Designing a minibinder against a Lachnospiraceae HEAT repeat protein

The target is a HEAT repeat-containing protein from unclassified Lachnospiraceae, possibly just one domain of it.

Target sequence: MNLIEEYIQNIKNMKLSIDDFADKRKVNYSNKLADRNRKIVKQIEKGSNHIKFEYVSLLDSNDEDVRGWVAHHILELMNCDKSIRLKALDIIKDEANNHSDNVYRLGSSMWLKQYYQKHPDDMN

Starting minibinder, 89 residues: MSDFDDLEDFSEDDLKEVKKLIKSLFKEAKKAKKKLRKDGKISKKDEKEIAKIIFNIIKSKFRRFSSYASEGLQKVVWYYINELIEELR

Computed backbone of the complex, before any changes:
Amino acid sequence: MNLIEEYIQNIKNMKLSIDDFADKRKVNYSNKLADRNRKIVKQIEKGSNHIKFEYVSLLDSNDEDVRGWVAHHILELMNCDKSIRLKALDIIKDEANNHSDNVYRLGSSMWLKQYYQKHPDDMN
Amino acid sequence: MSDFDDLEDFSEDDLKEVKKLIKSLFKEAKKAKKKLRKDGKISKKDEKEIAKIIFNIIKSKFRRFSSYASEGLQKVVWYYINELIEELR
Repeated sequence: MNLIEEYIQNIKNMKLSIDDFADKRKVNYSNKLADRNRKIVKQIEKGSNHIKFEYVSLLDSNDEDVRGWVAHHILELMNCDKSIRLKALDIIKDEANNHSDNVYRLGSSMWLKQYYQKHPDDMN
Repeated sequence: MSDFDDLEDFSEDDLKEVKKLIKSLFKEAKKAKKKLRKDGKISKKDEKEIAKIIFNIIKSKFRRFSSYASEGLQKVVWYYINELIEELR
């Protein structure tokens, strides 16, 4: 299973494994998958242009969770062109304004404020 | 570097919204626990369990927003949870 296939499978497994937040083992497993995915993205950033383009194309995924994770990881862990960064930011703005889960809405909103403090040129 | 590790990166308004979120989650968890109890009351053990559940929800869901991964924000979340528990006493 290649890095991008593993990344997507980990997102799916994180969602499937967290059905009870009182279950510490399931929460810990989900958090380990998230940590692994950050390592995967760092490896992709060091990889060929082909794998990087394939990863960036996940911004167009039909899966809302994949789009959201990819958008955040592109902006935090990769050095992409402004057009790609703006596309990722549009996804996160949609999360902040329209996500059904109030934890994700607040998290995305706070993340955006901090991002623009550090990267004011991306507001345009 | 970790541009999001420092508590100083969060506005007072953002921290107020985090506190409001925690309060809302706590009220819902407390209400659910009361329905499961014979006398309709919440024990001290129940409050600690609710605190851990809320912390886990926020920690897990904030994982993709690197700001929650910061030690500072996690301390603030835990502080607000414990503050709410003390208010119940």

The site is mostly helical, spanning target residues such as V27, W69 and H72, the stretch from D101 to Q114, and a loop carrying F21. All structures and outcomes here come from computer prediction, not experiment. Each mutant is compared with the parent sequence, the best design up to that point. Replacements always refer to binder positions.

1. Q: Binder D3 grazes target K118, S60 brushes target I18, F21, V27 and N31, and R63 lies on target A34 and W69, pairing with D35. What follows from D to Y at position 3, S to V at 60 and R to S at 63? A: The modelled interface improves, and all three are carried forward. V60 packs against target I18, F21 and V27, the S63 backbone hydrogen-bonds to target R38, and Y3 finds no steady partner. Valine plausibly suits that nonpolar patch, though its contribution is not isolated.

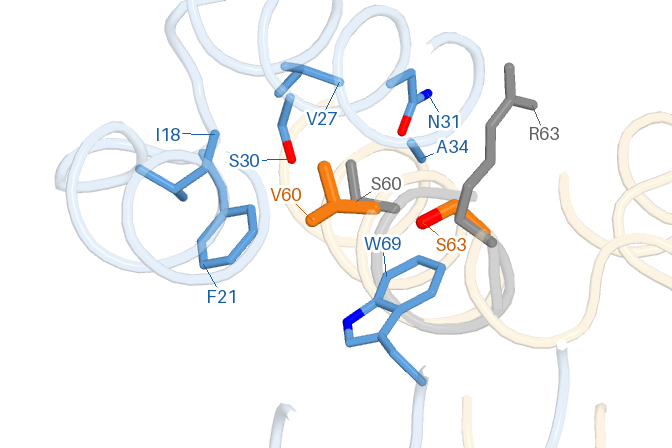
S to V at 60 and R to S at 63 near target I18, F21, V27 and W69, with old side chains gray, new ones orange and target residues blue. Here and below, any dashes link polar atoms that lie close in one sampled model; the text goes by what most predictions agree on, which may be fewer bonds.

2. Q: Binder I53 rests on target F21 and A22, F62 on target V103 and G107, and L73 has no steady contact. What about I to T at position 53, F to W at 62 and L to Q at 73? A: This is a better predicted binder and becomes the parent sequence. T53 loosens its contacts and Q73 makes none, while W62 additionally covers target L106 and M110 and hydrogen-bonds to the V103 backbone. Tryptophan's broader ring and its NH donor are the likeliest explanation.

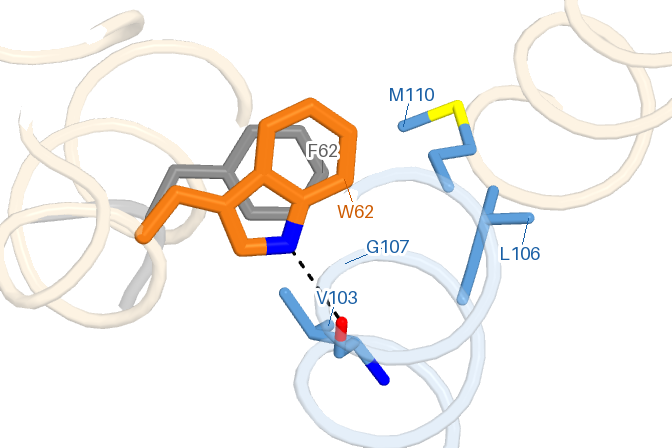
F to W at 62 beside target V103, L106, G107 and M110.

3. Q: Binder K59 touches target N31. K61 lies on target V103 and Y104 and pairs with D101, while R64 lies on target G68, W69, H72 and Y104 and pairs with E95. How do K to H at position 59, K to R at 61 and R to V at 64 fare? A: The mutant ranks worse. H59 only grazes target N31, and R61 keeps its salt bridge but leaves target Y104. V64 retains the aromatic contacts but cannot pair with target E95, a plausible cost.

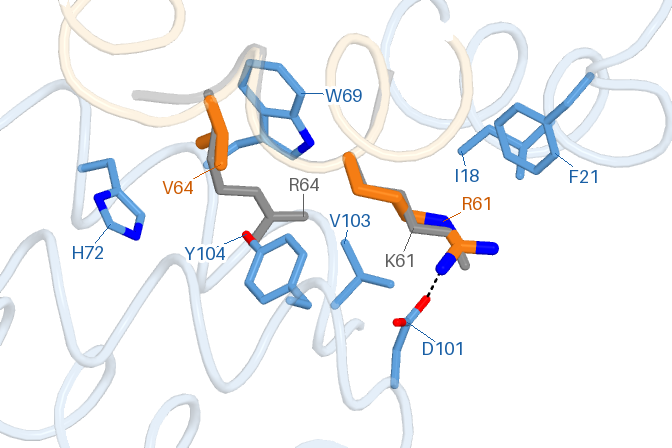
R to V at 64 and K to R at 61 among target W69, H72, D101 and Y104.

4. Q: In the binder's first helix, E17 touches target L106 and V18 touches target M110. What comes of E to D at position 17 and V to P at 18? A: A large predicted loss. P18 contacts both target residues, but D17 scarcely reaches L106, and binder D14 stops packing on M110. Proline lacks a backbone NH and may distort the helix.

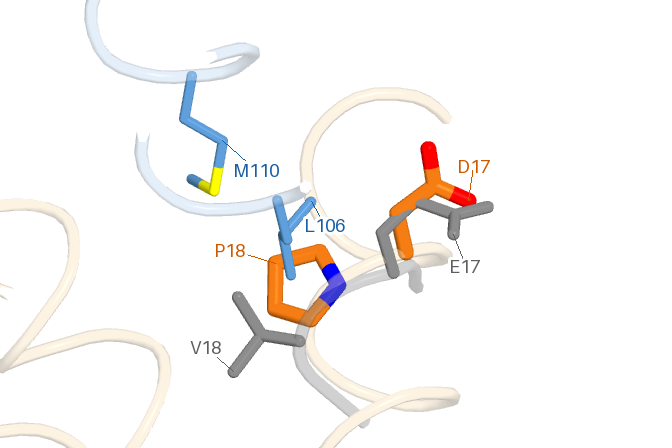
V to P at 18 and E to D at 17 facing target L106 and M110.

5. Q: Binder L21 sits against target N102, V103 and L106, T53 skims target F21 and A22, and R64 bridges to target E95. What happens with L to E at position 21, T to I at 53 and R to A at 64? A: The mutant is predicted to bind far worse, with no reliable placement on the target. Isoleucine served at 53 earlier, so suspicion falls on putting charge against a largely nonpolar patch and removing the long basic side chain.

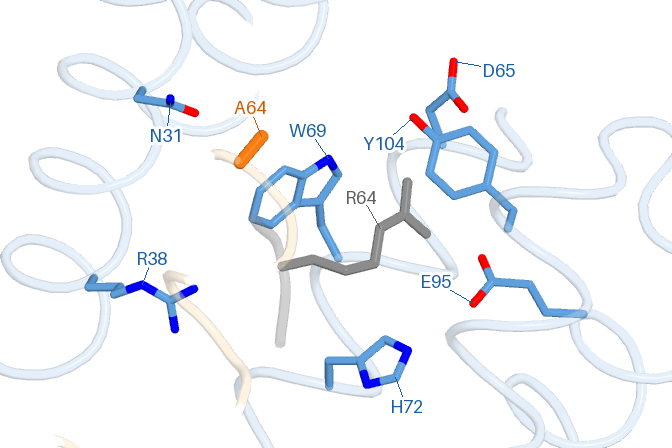
R to A at 64, overlaid on the earlier pose, near target W69, H72, E95 and Y104.

6. Q: Binder L25 contacts target V103, and R64 lies among the target's aromatic rings near E95. What of L to H at position 25 and R to P at 64? A: The modelled interface deteriorates. H25 only brushes target N102 and V103. P64 keeps target W69 and H72 but gives up G68, Y104 and the salt bridge. Lost charge, helix strain or weaker packing could each contribute.

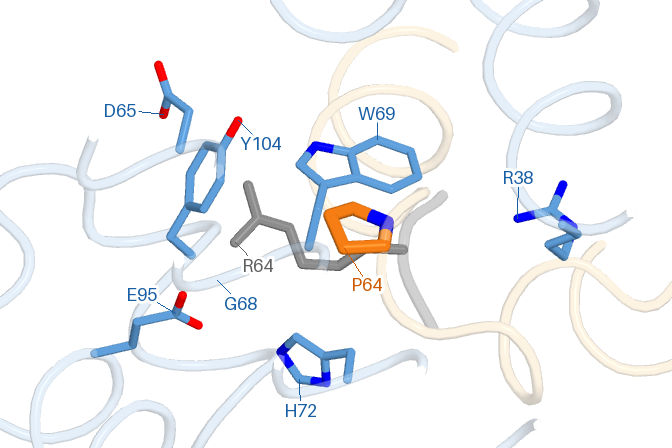
R to P at 64 near target W69, H72, E95 and Y104.

7. Q: Binder N56 packs on target F21 and V27 and hydrogen-bonds to the F21 backbone, while K61 pairs with target D101. How do N to M at position 56 and K to V at 61 compare? A: They give a much poorer predicted binder. Much of the packing survives, but both polar links vanish, as does the hydrogen bond from binder W62. Nonpolar contact apparently cannot stand in for these pairings.

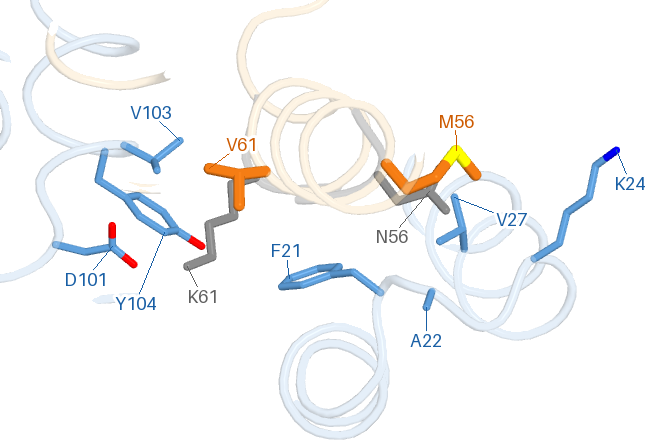
N to M at 56 and K to V at 61 near target F21, V27, D101 and Y104.

8. Q: Binder L21 meets target N102, V103 and L106, I57 meets target F21, and A69 grazes target R38. What results from L to N at position 21, I to F at 57 and A to K at 69? A: The mutant ranks far worse, and its position on the target is uncertain. Losing leucine's nonpolar fit may matter, though a bulky ring at 57 or a lysine near target R38 could too.

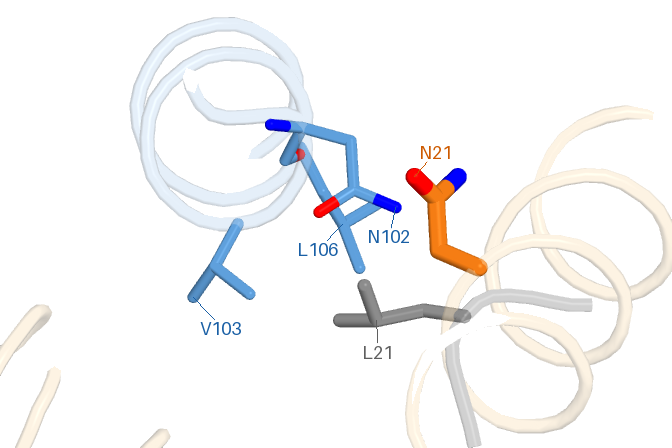
L to N at 21 beside target N102, V103 and L106.

9. Q: Binder L21 occupies that same patch, the S63 backbone bonds to target R38, and A69 lies just within reach of R38. What about L to F at position 21, S to T at 63 and A to V at 69? A: The predicted loss is large. The phenylalanine keeps leucine's partners, T63 keeps the bond and adds target W69, and V69 has no steady contact. Binder L25 loses target V103, perhaps displaced by the ring, but the contacts explain little.

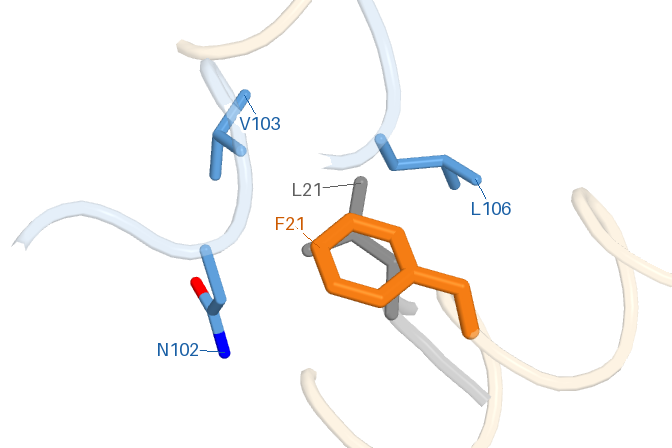
L to F at 21 against target N102, V103 and L106.

10. Q: With binder L21 on target N102, V103 and L106, and K59 on target N31, what follows from L to F at position 21 and K to E at 59? A: The modelled interface deteriorates sharply, leaving no trustworthy pose. Every mutant replacing L21 has fared badly, suggesting that leucine's shape matters along with its hydrophobicity, although it is never replaced alone.

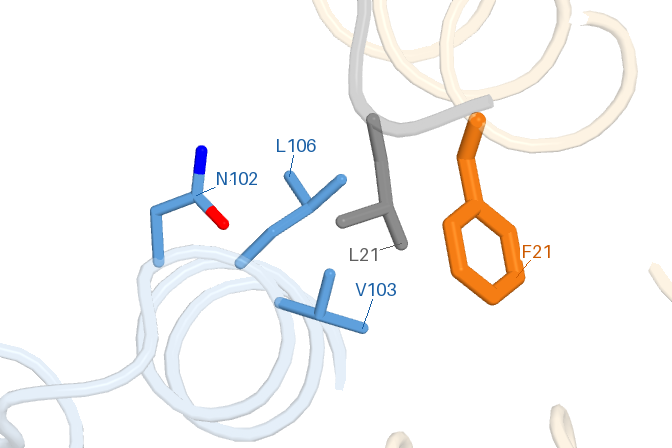
L to F at 21 with target N102, V103 and L106.

11. Q: Binder T53 skims target F21 and A22, V60 packs on target I18, F21 and V27, and W62 spans target V103, L106, G107 and M110. How do T to Y at position 53, V to N at 60 and W to H at 62 fare? A: This mutant is predicted to bind much worse. Y53 packs more closely, and N60 hydrogen-bonds to target S30 and N31 but leaves I18 and V27. H62 keeps its backbone bond yet misses target L106 and M110. The added contacts probably cannot repay the lost nonpolar coverage.

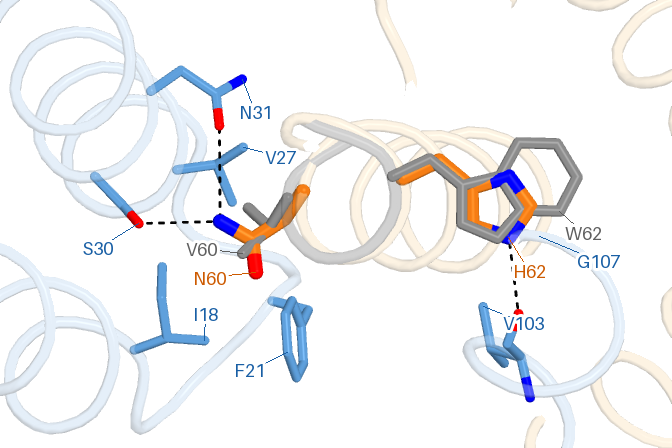
V to N at 60 and W to H at 62 near target F21, S30, N31 and V103.

12. Q: Binder S24 grazes target N102, I57 touches target F21, and K61 lies on target V103 and Y104, paired with D101. What comes of S to I at position 24, I to L at 57 and K to R at 61? A: It ranks far worse. I24 remains peripheral, and L57 adds target I18. R61 keeps the salt bridge, reaches target I18 and hydrogen-bonds to Y104, but leaves V103. These contacts offer no clear cause.

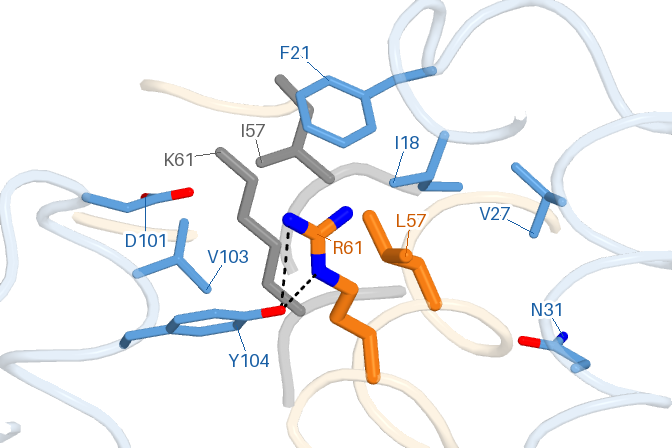
K to R at 61 and I to L at 57 near target I18, F21, D101 and Y104.

13. Q: Binder I57 rests on target F21, and Y68 has no steady partner. What happens with I to E at position 57 and Y to E at 68? A: A predicted gain, and both join the parent sequence. E57 still packs on target F21, despite lying near the like charge of D101, and E68 brushes target K42 and L77. Elsewhere, binder Y3 settles on target E76 and W111, and the S2 backbone bonds to target K118. That engagement of the binder's N-terminus may help, though how the replacements cause it is unclear.

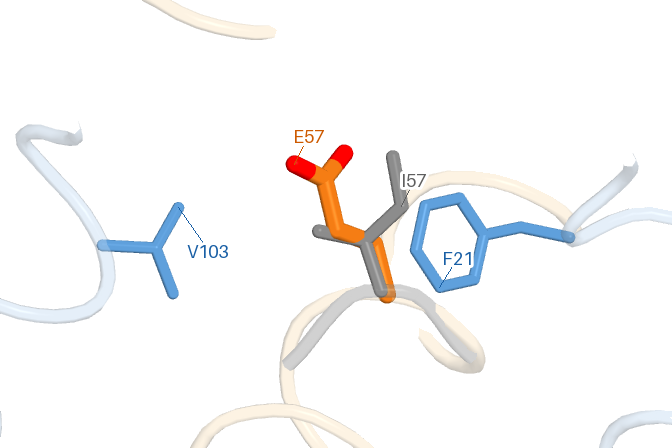
I to E at 57 beside target F21 and V103.

14. Q: Binder K33 and R89 make no steady contacts, while R64 lies on target W69, H72 and Y104 and pairs with E95. What of K to H at position 33, R to K at 64 and R to L at 89? A: The ranking is essentially unchanged, so the parent sequence stays. H33 and L89 remain off the interface, and K64 reproduces arginine's contacts. Either long, positive side chain seems to serve.

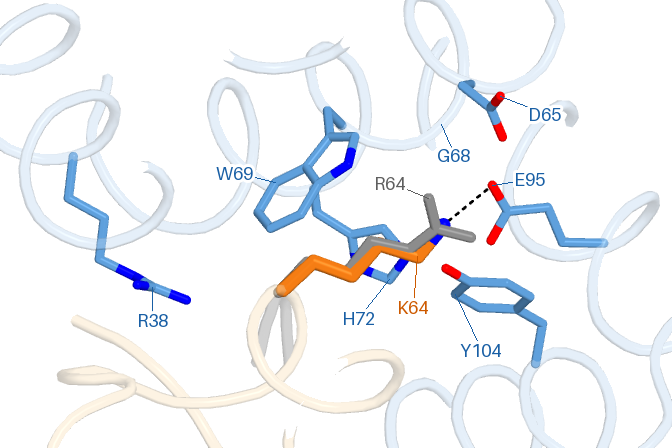
R to K at 64 among target W69, H72, E95 and Y104.

15. Q: The binder's S63 backbone bonds to target R38, and R64 pairs with target E95. What results from S to K at position 63 and R to K at 64? A: A far poorer predicted binder, with no dependable pose. Since K64 has just been tolerated, K63 is the main suspect. Repulsion from target R38 is conceivable, but the starting design accommodated arginine here, so charge alone is an incomplete explanation.

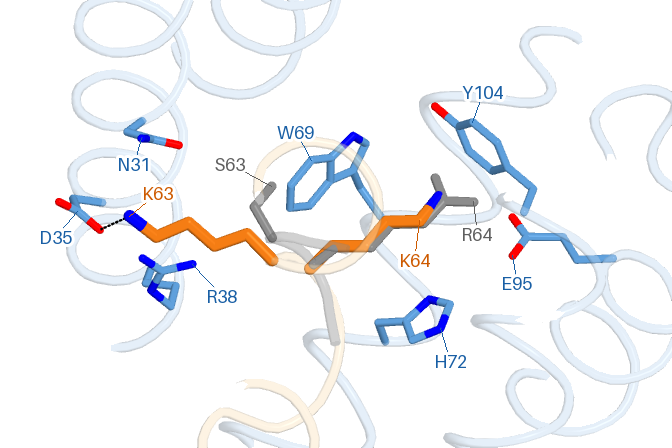
R to K at 64 and S to K at 63 near target D35, R38, W69 and E95.

16. Q: Binder K52 grazes target A22, S63 bonds to target R38, and S67 touches target E76. How do K to E at position 52, S to P at 63 and S to N at 67 compare? A: The mutant is predicted to bind worse. E52 and N67 lack steady contacts, and P63 trades the R38 bond for packing on target W69. The N-terminal contacts gained in mutant 13 also disappear, perhaps because proline reshapes the end of the second helix.

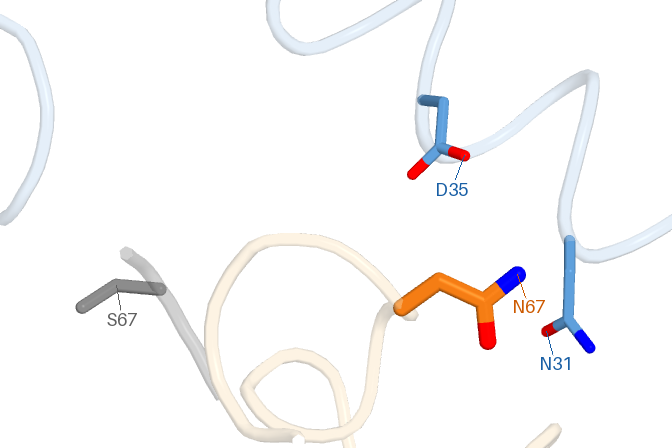
S to N at 67 near target N31 and D35, with the old binder overlaid on the new pose.

17. Q: Binder S24 skims target N102, L36 has no steady contact, and F65 packs on target H72, G107, S108 and W111. What about S to K at position 24, L to K at 36 and F to L at 65? A: Predicted binding is about level, and the parent sequence stands. Neither lysine engages the target closely. L65 loses target S108, keeps the other partners and adds a backbone hydrogen bond to W111, suggesting that an aromatic ring is optional here.

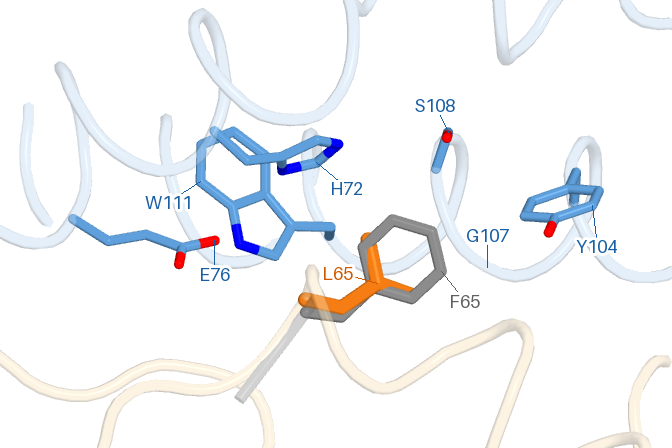
F to L at 65 beside target H72, G107, S108 and W111.

The best design is mutant 13, which includes the replacements from mutants 1 and 2. It ranks far better than the start, with a confidently predicted interface.

Final sequence: MSYFDDLEDFSEDDLKEVKKLIKSLFKEAKKAKKKLRKDGKISKKDEKEIAKTIFNEIKVKWSRFSSEASEGQQKVVWYYINELIEELR

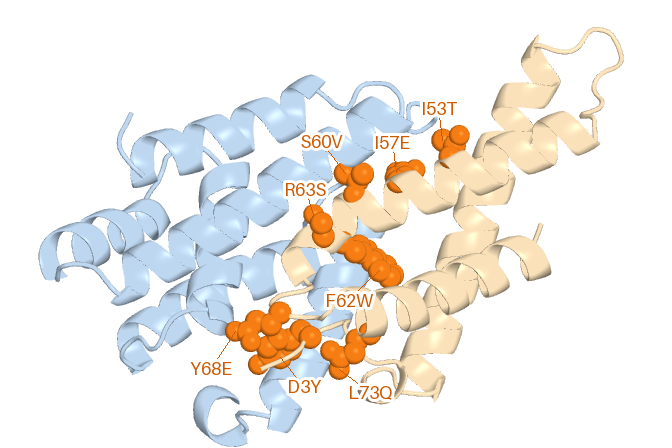
The final complex, target pale blue and binder pale orange, with side chains that differ from the start as orange spheres.

What does this target want? With the caution that replacements came in groups, the predictions favor well-fitted nonpolar side chains on the binder: leucine at 21 and tryptophan at 62 over target V103 and L106, valine at 60 against target I18, F21 and V27, and phenylalanine or leucine at 65 beside target H72 and W111. At the N-terminus, binder Y3 and F4 add aromatic packing on target W111 and Q114.

Around these, the predictions favor specific polar partners: asparagine at 56 for the target F21 backbone, lysine at 61 for target D101, arginine or lysine at 64 for target E95, and serine at 63 beside target R38. They argue against proline in the contacting helices, polar or bulkier residues at 21, lysine at 63, and giving up nonpolar coverage at 60 and 62 or the salt bridges at 61 and 64.